# Designing a minibinder against a YggU family protein

The target is a YggU family protein from the Parcubacteria group, and the sequence used here may be one domain of it.

Target sequence: MYIKVEVLAGAKEESVEKTGCDSFVISVREKAEQNSANRRILELIRTEFGGRGVVVKIISGHHSPRKILSVEKPPPRRPAEEARKNPPEKRDLK

The binder is a small, helical protein of 64 residues.

Starting binder: GPSEAEVDEFFAGLYRDFPREDRRFFRRLRRVLRRRGRRAARRLVERHGPEDARHYIRLFLDFP

The site on the target spans strand residues Y2 to E6, I59, S60 and R66 to I68, along with D22 and the loop from G61 to P65. The binder faces it mainly with helices 1 and 4 and the loops that follow them.

All structures and changes in binding described here are predictions, not measurements. Each design is built on the baseline, meaning the best design so far, and compared with it. Substitutions are always in the binder.

## Design 1: E6M/F18Y/F63H

Binder E6 hydrogen-bonds to target S64 and forms a salt bridge with target R66. Binder F18 rests against target Y2, and binder F63 against target K4, R66, K67 and I68.

The variant is predicted to bind less tightly than the starting design, which remains the baseline. Its placement on the target is uncertain, so new contacts cannot be read. Losing the salt bridge or making either phenylalanine more polar could be responsible.

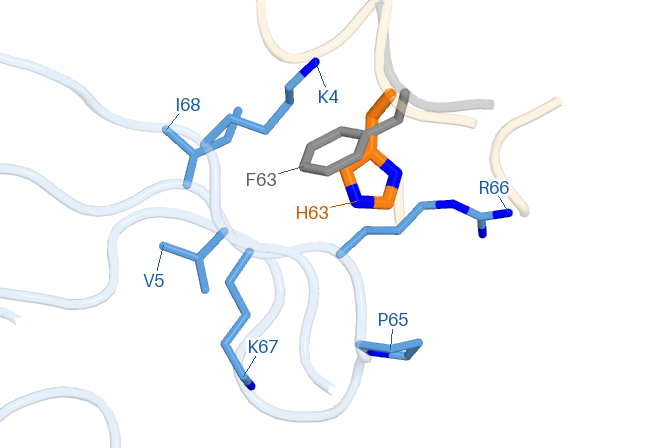
F63H, with the variant laid onto the earlier pose near target K4, R66, K67 and I68; in close-ups the old side chain is gray, the new one orange and target residues blue. Dashes in these pictures mark polar contacts in a single prediction; a bond that most other predictions lack is treated as absent in the text.

## Design 2: R38Q/Y56F/D62S

Binder R38, in helix 3, has no lasting target contact. In helix 4, Y56 lies against target Y2, I59 and I68, while D62 only grazes target K4.

These substitutions are expected to raise affinity, and all three enter the baseline. F56 keeps the tyrosine's partners, S62 hydrogen-bonds to target K4, and Q38 stays out of contact. Binder F63 loses touch with target I68. Removing a hydroxyl beside two isoleucines may help, as may the new hydrogen bond, but their contributions cannot be separated.

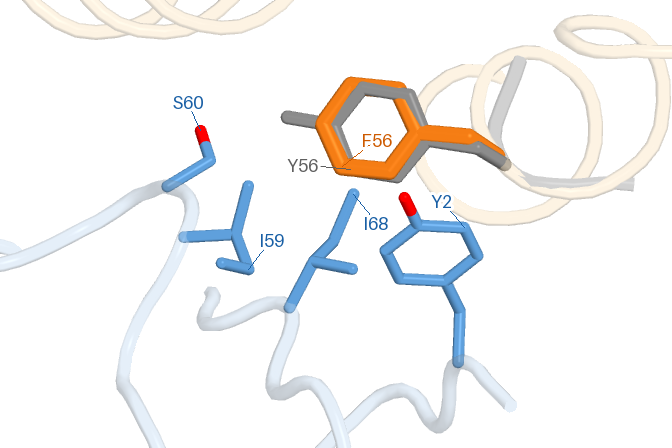
Y56F beside target Y2, I59, S60 and I68.

## Design 3: L59A

Binder L59, in helix 4, nestles against target Y2, I3, K4 and I68.

Should the binder carry L59A, its predicted affinity falls sharply, and the baseline stands. No reliable bound arrangement emerges. Alanine's methyl group probably cannot fill the space that leucine occupies between these strands.

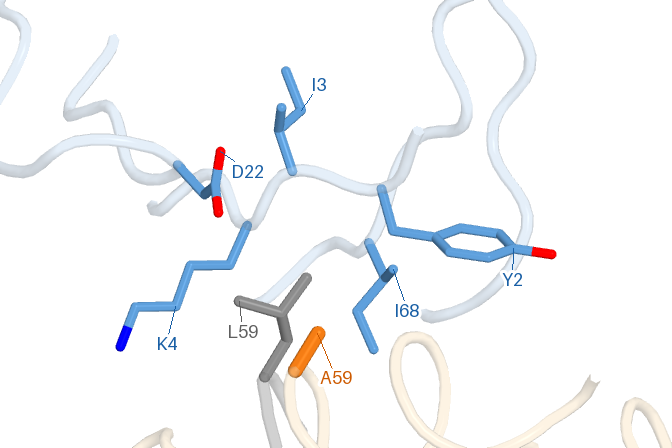
L59A among target Y2, I3, K4, D22 and I68.

## Design 4: E9K

Binder E9, in helix 1, lies along target S60, G61 and H62. It hydrogen-bonds to the backbone of G61 and H62 and to the H62 side chain.

The computed verdict on E9K is reduced binding, so it is dropped. The variant's position is poorly defined. A carboxylate can accept hydrogen bonds from backbone NH groups, whereas lysine's charged tip only donates, which likely leaves this loop without its partner.

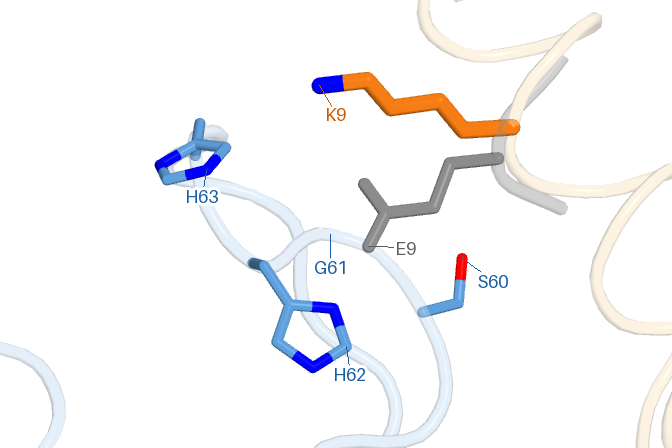
E9K at the target segment from S60 to H63.

## Design 5: L59W/S62Y/F63E

Binder L59 touches target Y2, I3, K4 and I68. Binder S62 hydrogen-bonds to target K4, and binder F63 leans on target K4 and R66.

Under these substitutions, modelled affinity goes down steeply, and none is kept. The docking is too uncertain to interpret. Tryptophan may crowd the leucine's space, tyrosine may disrupt the serine's bond, and glutamate gives up an aromatic surface, despite having a charge that suits its neighbours.

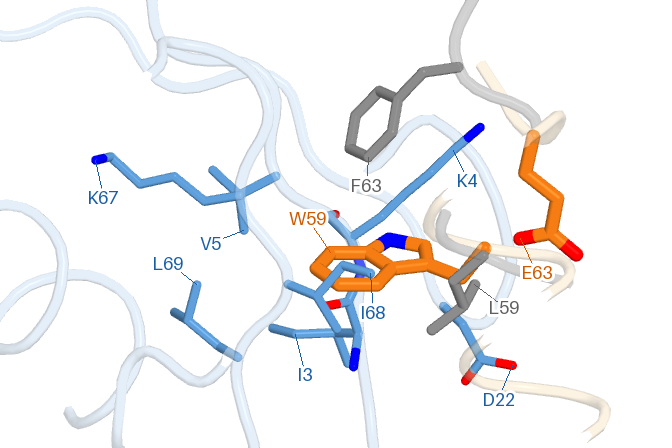
L59W and F63E, with the variant laid onto the earlier pose near target I3, K4, V5, K67 and I68.

## Design 6: F10S/F18V/S62D

In this baseline, binder F10 just brushes target S60. Binder F18 contacts target Y2, and binder S62 bonds to target K4.

Engineered into the baseline, F10S/F18V/S62D greatly loosens predicted binding and is set aside. There is no dependable model of the new interface. S62D merely restores the starting residue, so shrinking the two phenylalanines is the likelier cause, perhaps partly by weakening the binder's own core.

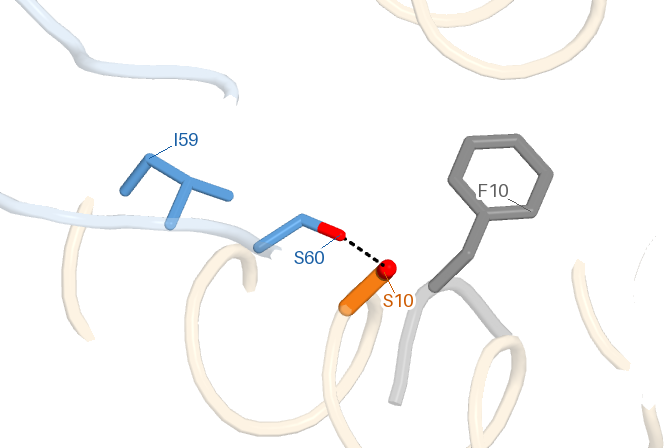
F10S near target I59 and S60.

## Design 7: E9R/R16E/F60W

Binder E9 bonds to target G61 and H62, binder R16 to the backbone of target I59, and binder F60 sits against target I68.

The resulting complex is predicted to be weaker than the baseline's, which is retained. Its geometry is unresolved. Both charge reversals exchange hydrogen-bond donors and acceptors that face the target's backbone, and tryptophan adds bulk, so any of the three could hurt.

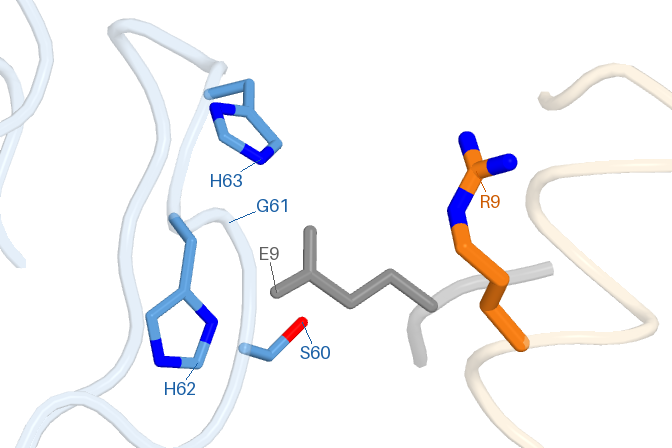
E9R alongside target S60, G61, H62 and H63.

## Design 8: F63L

Binder F63, in the loop after helix 4, lies against target K4 and R66.

F63L is expected to lower affinity greatly and is discarded. The variant cannot be placed with confidence. Since leucine is also hydrophobic, the ring itself seems to matter: a flat aromatic face suits the long side chains and positive charges of lysine and arginine.

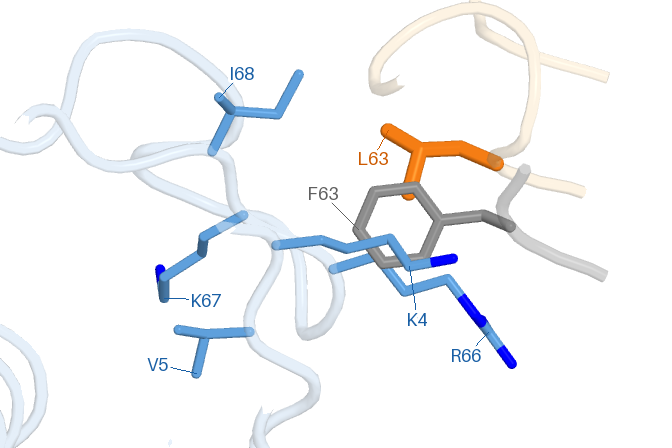
F63L near target K4, V5, R66, K67 and I68.

## Design 9: G1A/E9Q/F60Y

Binder G1 skims target R66, binder E9 engages target S60 to H62, and binder F60 contacts target I68.

Should the binder carry all three, its computed affinity falls, leaving the baseline in place. Again the bound position is unclear. Glutamine keeps glutamate's shape but not its charge, and tyrosine adds a hydroxyl near a nonpolar contact. Both are plausible costs, though neither is isolated here.

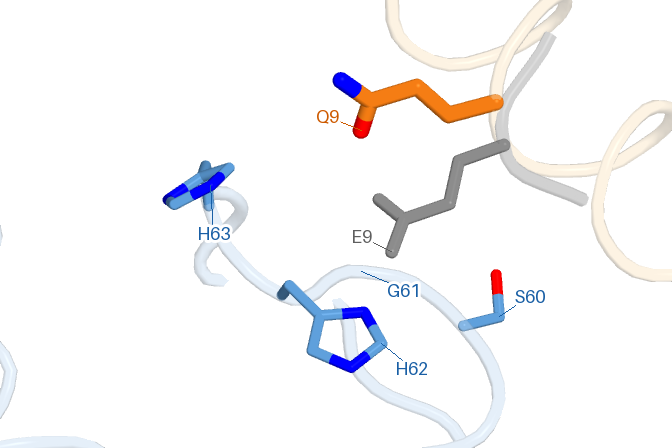
E9Q next to target S60, G61, H62 and H63.

## Design 10: G1P

Binder G1, the first residue of the chain, makes only a glancing contact with target R66.

The predicted verdict on G1P is essentially unchanged binding, and the baseline keeps glycine. Proline makes no persistent target contact, suggesting that the original touch contributes little.

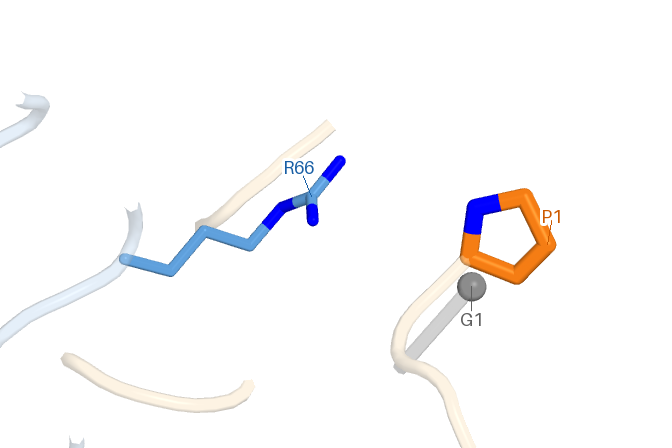
G1P near target R66.

## Design 11: H55M

Binder H55, in helix 4, hydrogen-bonds to the backbone of target Y2 and rests against target Y2 and D22.

Under H55M, predicted affinity goes down, so histidine stays. The model offers no trustworthy placement. Methionine is similar in size but a poor hydrogen-bonding partner, and probably leaves the target's backbone unsatisfied.

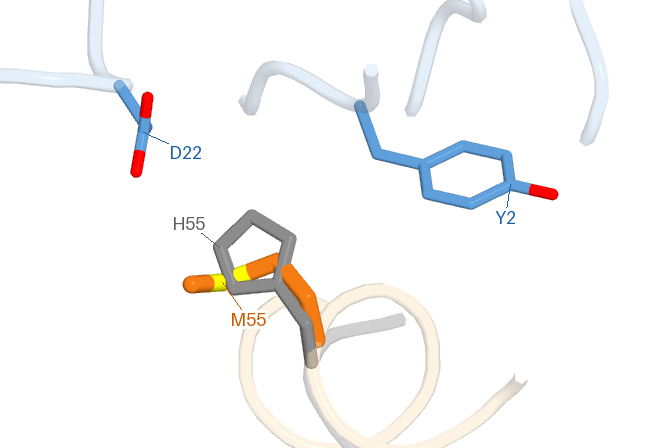
H55M beside target Y2 and D22.

## Design 12: G13A

Binder G13 sits within helix 1 and makes no sustained contact with the target.

Engineered into the baseline, G13A greatly tightens modelled binding and is carried forward. The new methyl group lightly touches target I59. Binder F10 now reaches target I68 and binder F63 reaches target E6, while binder E9 loses its close packing with target H62 but keeps its hydrogen bonds. So light a touch hardly explains the gain. Alanine favors helices much more than glycine does, so it may also steady helix 1.

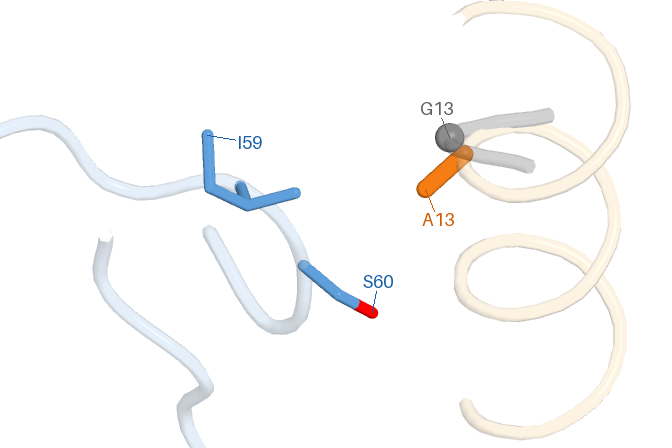
G13A near target I59 and S60.

## Design 13: P2F/Q38K/H55Q

Binder P2 grazes target R66, Q38 makes no regular contact, and H55 meets target Y2 and D22.

This variant is predicted to bind less tightly than the baseline and is not adopted. Binder F2 still only grazes R66, and K38 remains out of contact. Q55 keeps the backbone bond to target Y2 and hydrogen-bonds to target D22. Elsewhere, packing is lost between binder E6 and target S64, and between binder F63 and target E6. These contacts do not reveal which substitution is responsible.

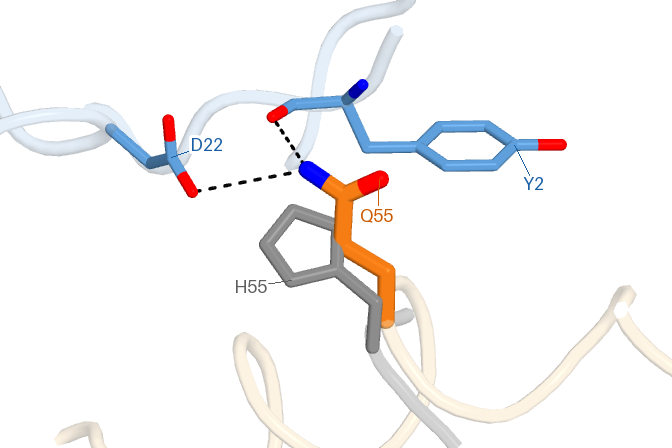
H55Q with target Y2 and D22.

## Design 14: D17E

Binder D17, at the end of helix 1, only just reaches target I59.

D17E is expected to raise affinity, and it joins the baseline. Glutamate hydrogen-bonds to target Y2 and lies against both Y2 and I59. The charge is the same, so the benefit probably comes from the extra methylene group, which extends the carboxylate's reach and adds nonpolar surface.

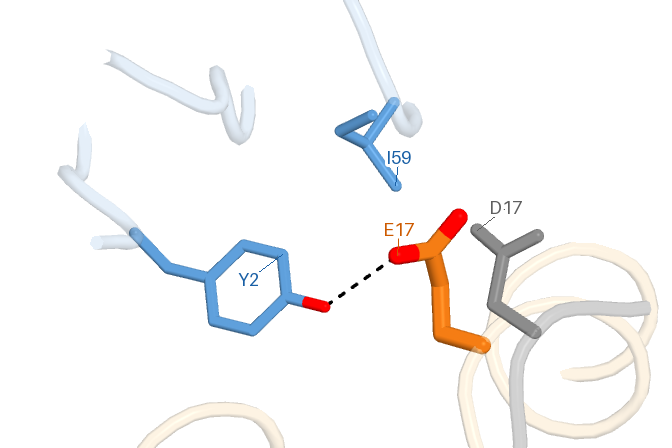
D17E beside target Y2 and I59.

## Design 15: P2F

In the current baseline, binder P2 has no consistent target contact.

Should the binder carry P2F alone, its predicted affinity holds about steady, and proline is retained. The ring settles against target R66, and the backbone of binder G1 hydrogen-bonds to that arginine. New contacts need not bring a gain: ordering a mobile chain end may cost as much as they return.

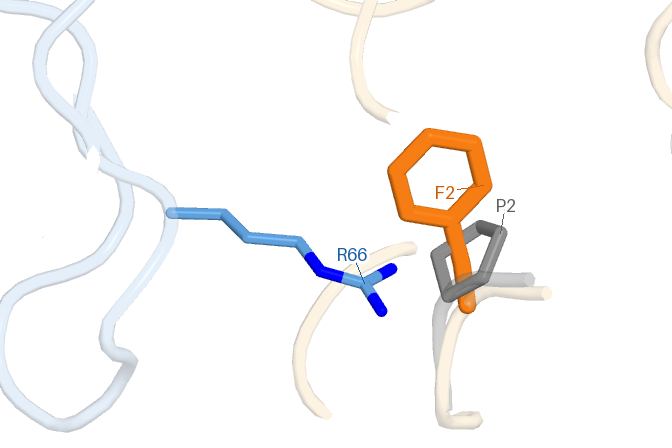
P2F near target R66.

## Design 16: E6R/E9M/R16Q

Binder E6 pairs with target S64 and R66, binder E9 bonds to target G61 and H62, and binder R16 to the backbone of target I59.

The modelled verdict is reduced binding, and the baseline is unchanged. Binder R6 presses against target R66, bringing like charges together. M9 merely brushes target S60, and Q16 has no stable contact. Losing polar bonds all along helix 1 likely explains the decline, though each substitution's share is unknown.

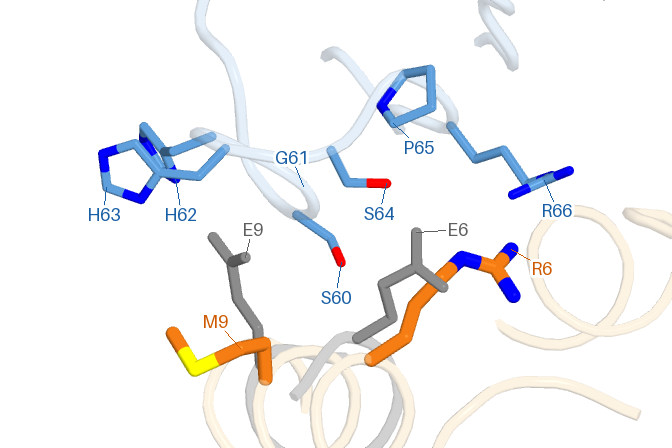
E9M and E6R along the target segment from S60 to R66.

## Design 17: F60A

Binder F60, in helix 4, rests on target I68.

Under F60A, computed affinity goes down, so phenylalanine stays. Alanine scarcely reaches I68. Binder F10 and L59 also lose contact with that residue, and binder H55 loses its backbone bond to target Y2. The ring therefore seems to support the surrounding interface as well as making its own contact.

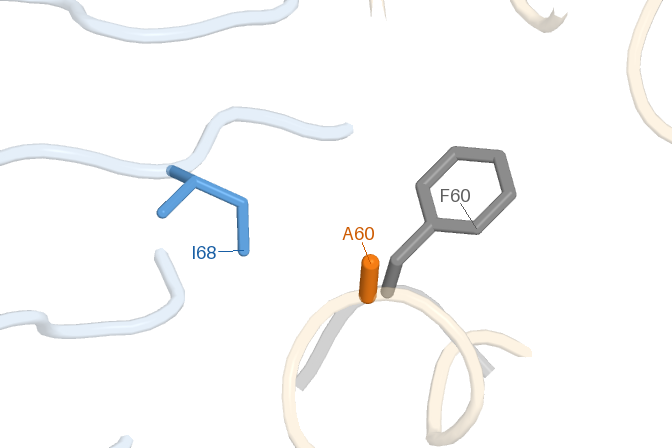
F60A beside target I68.

## The final binder

The best design overall is Design 14, which carries G13A/D17E/R38Q/Y56F/D62S. It is predicted to bind far more tightly than the starting binder, with a confidently modelled interface.

Final binder: GPSEAEVDEFFAALYREFPREDRRFFRRLRRVLRRRGQRAARRLVERHGPEDARHFIRLFLSFP

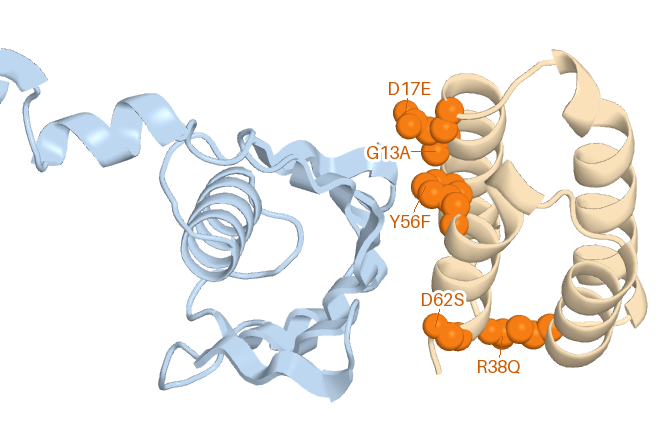
The whole final complex, with the target pale blue, the binder pale orange and side chains that differ from the start as orange spheres.

## What this target wants from a binder

The predictions favor nonpolar cover over target Y2, I59 and I68, supplied by binder F10, F18, F56, L59 and F60. The evidence is clearest for L59 and F60, where alanine alone weakens predicted binding. Against target K4 and R66, they favor an aromatic ring at binder position 63, for which leucine is a poor replacement.

Around that patch, they favor well-matched polar groups. Binder E9 serves the target's G61–H62 loop, H55 bonds to the backbone of target Y2, and E17 reaches Y2 where aspartate falls short. Binder E6 pairs with target S64 and R66, R16 with the backbone of target I59, and S62 with target K4, although these three positions change only in combinations. Within helix 1, alanine at position 13 is strongly preferred to glycine.

The predictions argue against shrinking the central hydrophobic side chains, putting a positive charge at binder position 9, or removing hydrogen bonding at position 55. The substitutions tried at the binder's first two positions offer little on their own.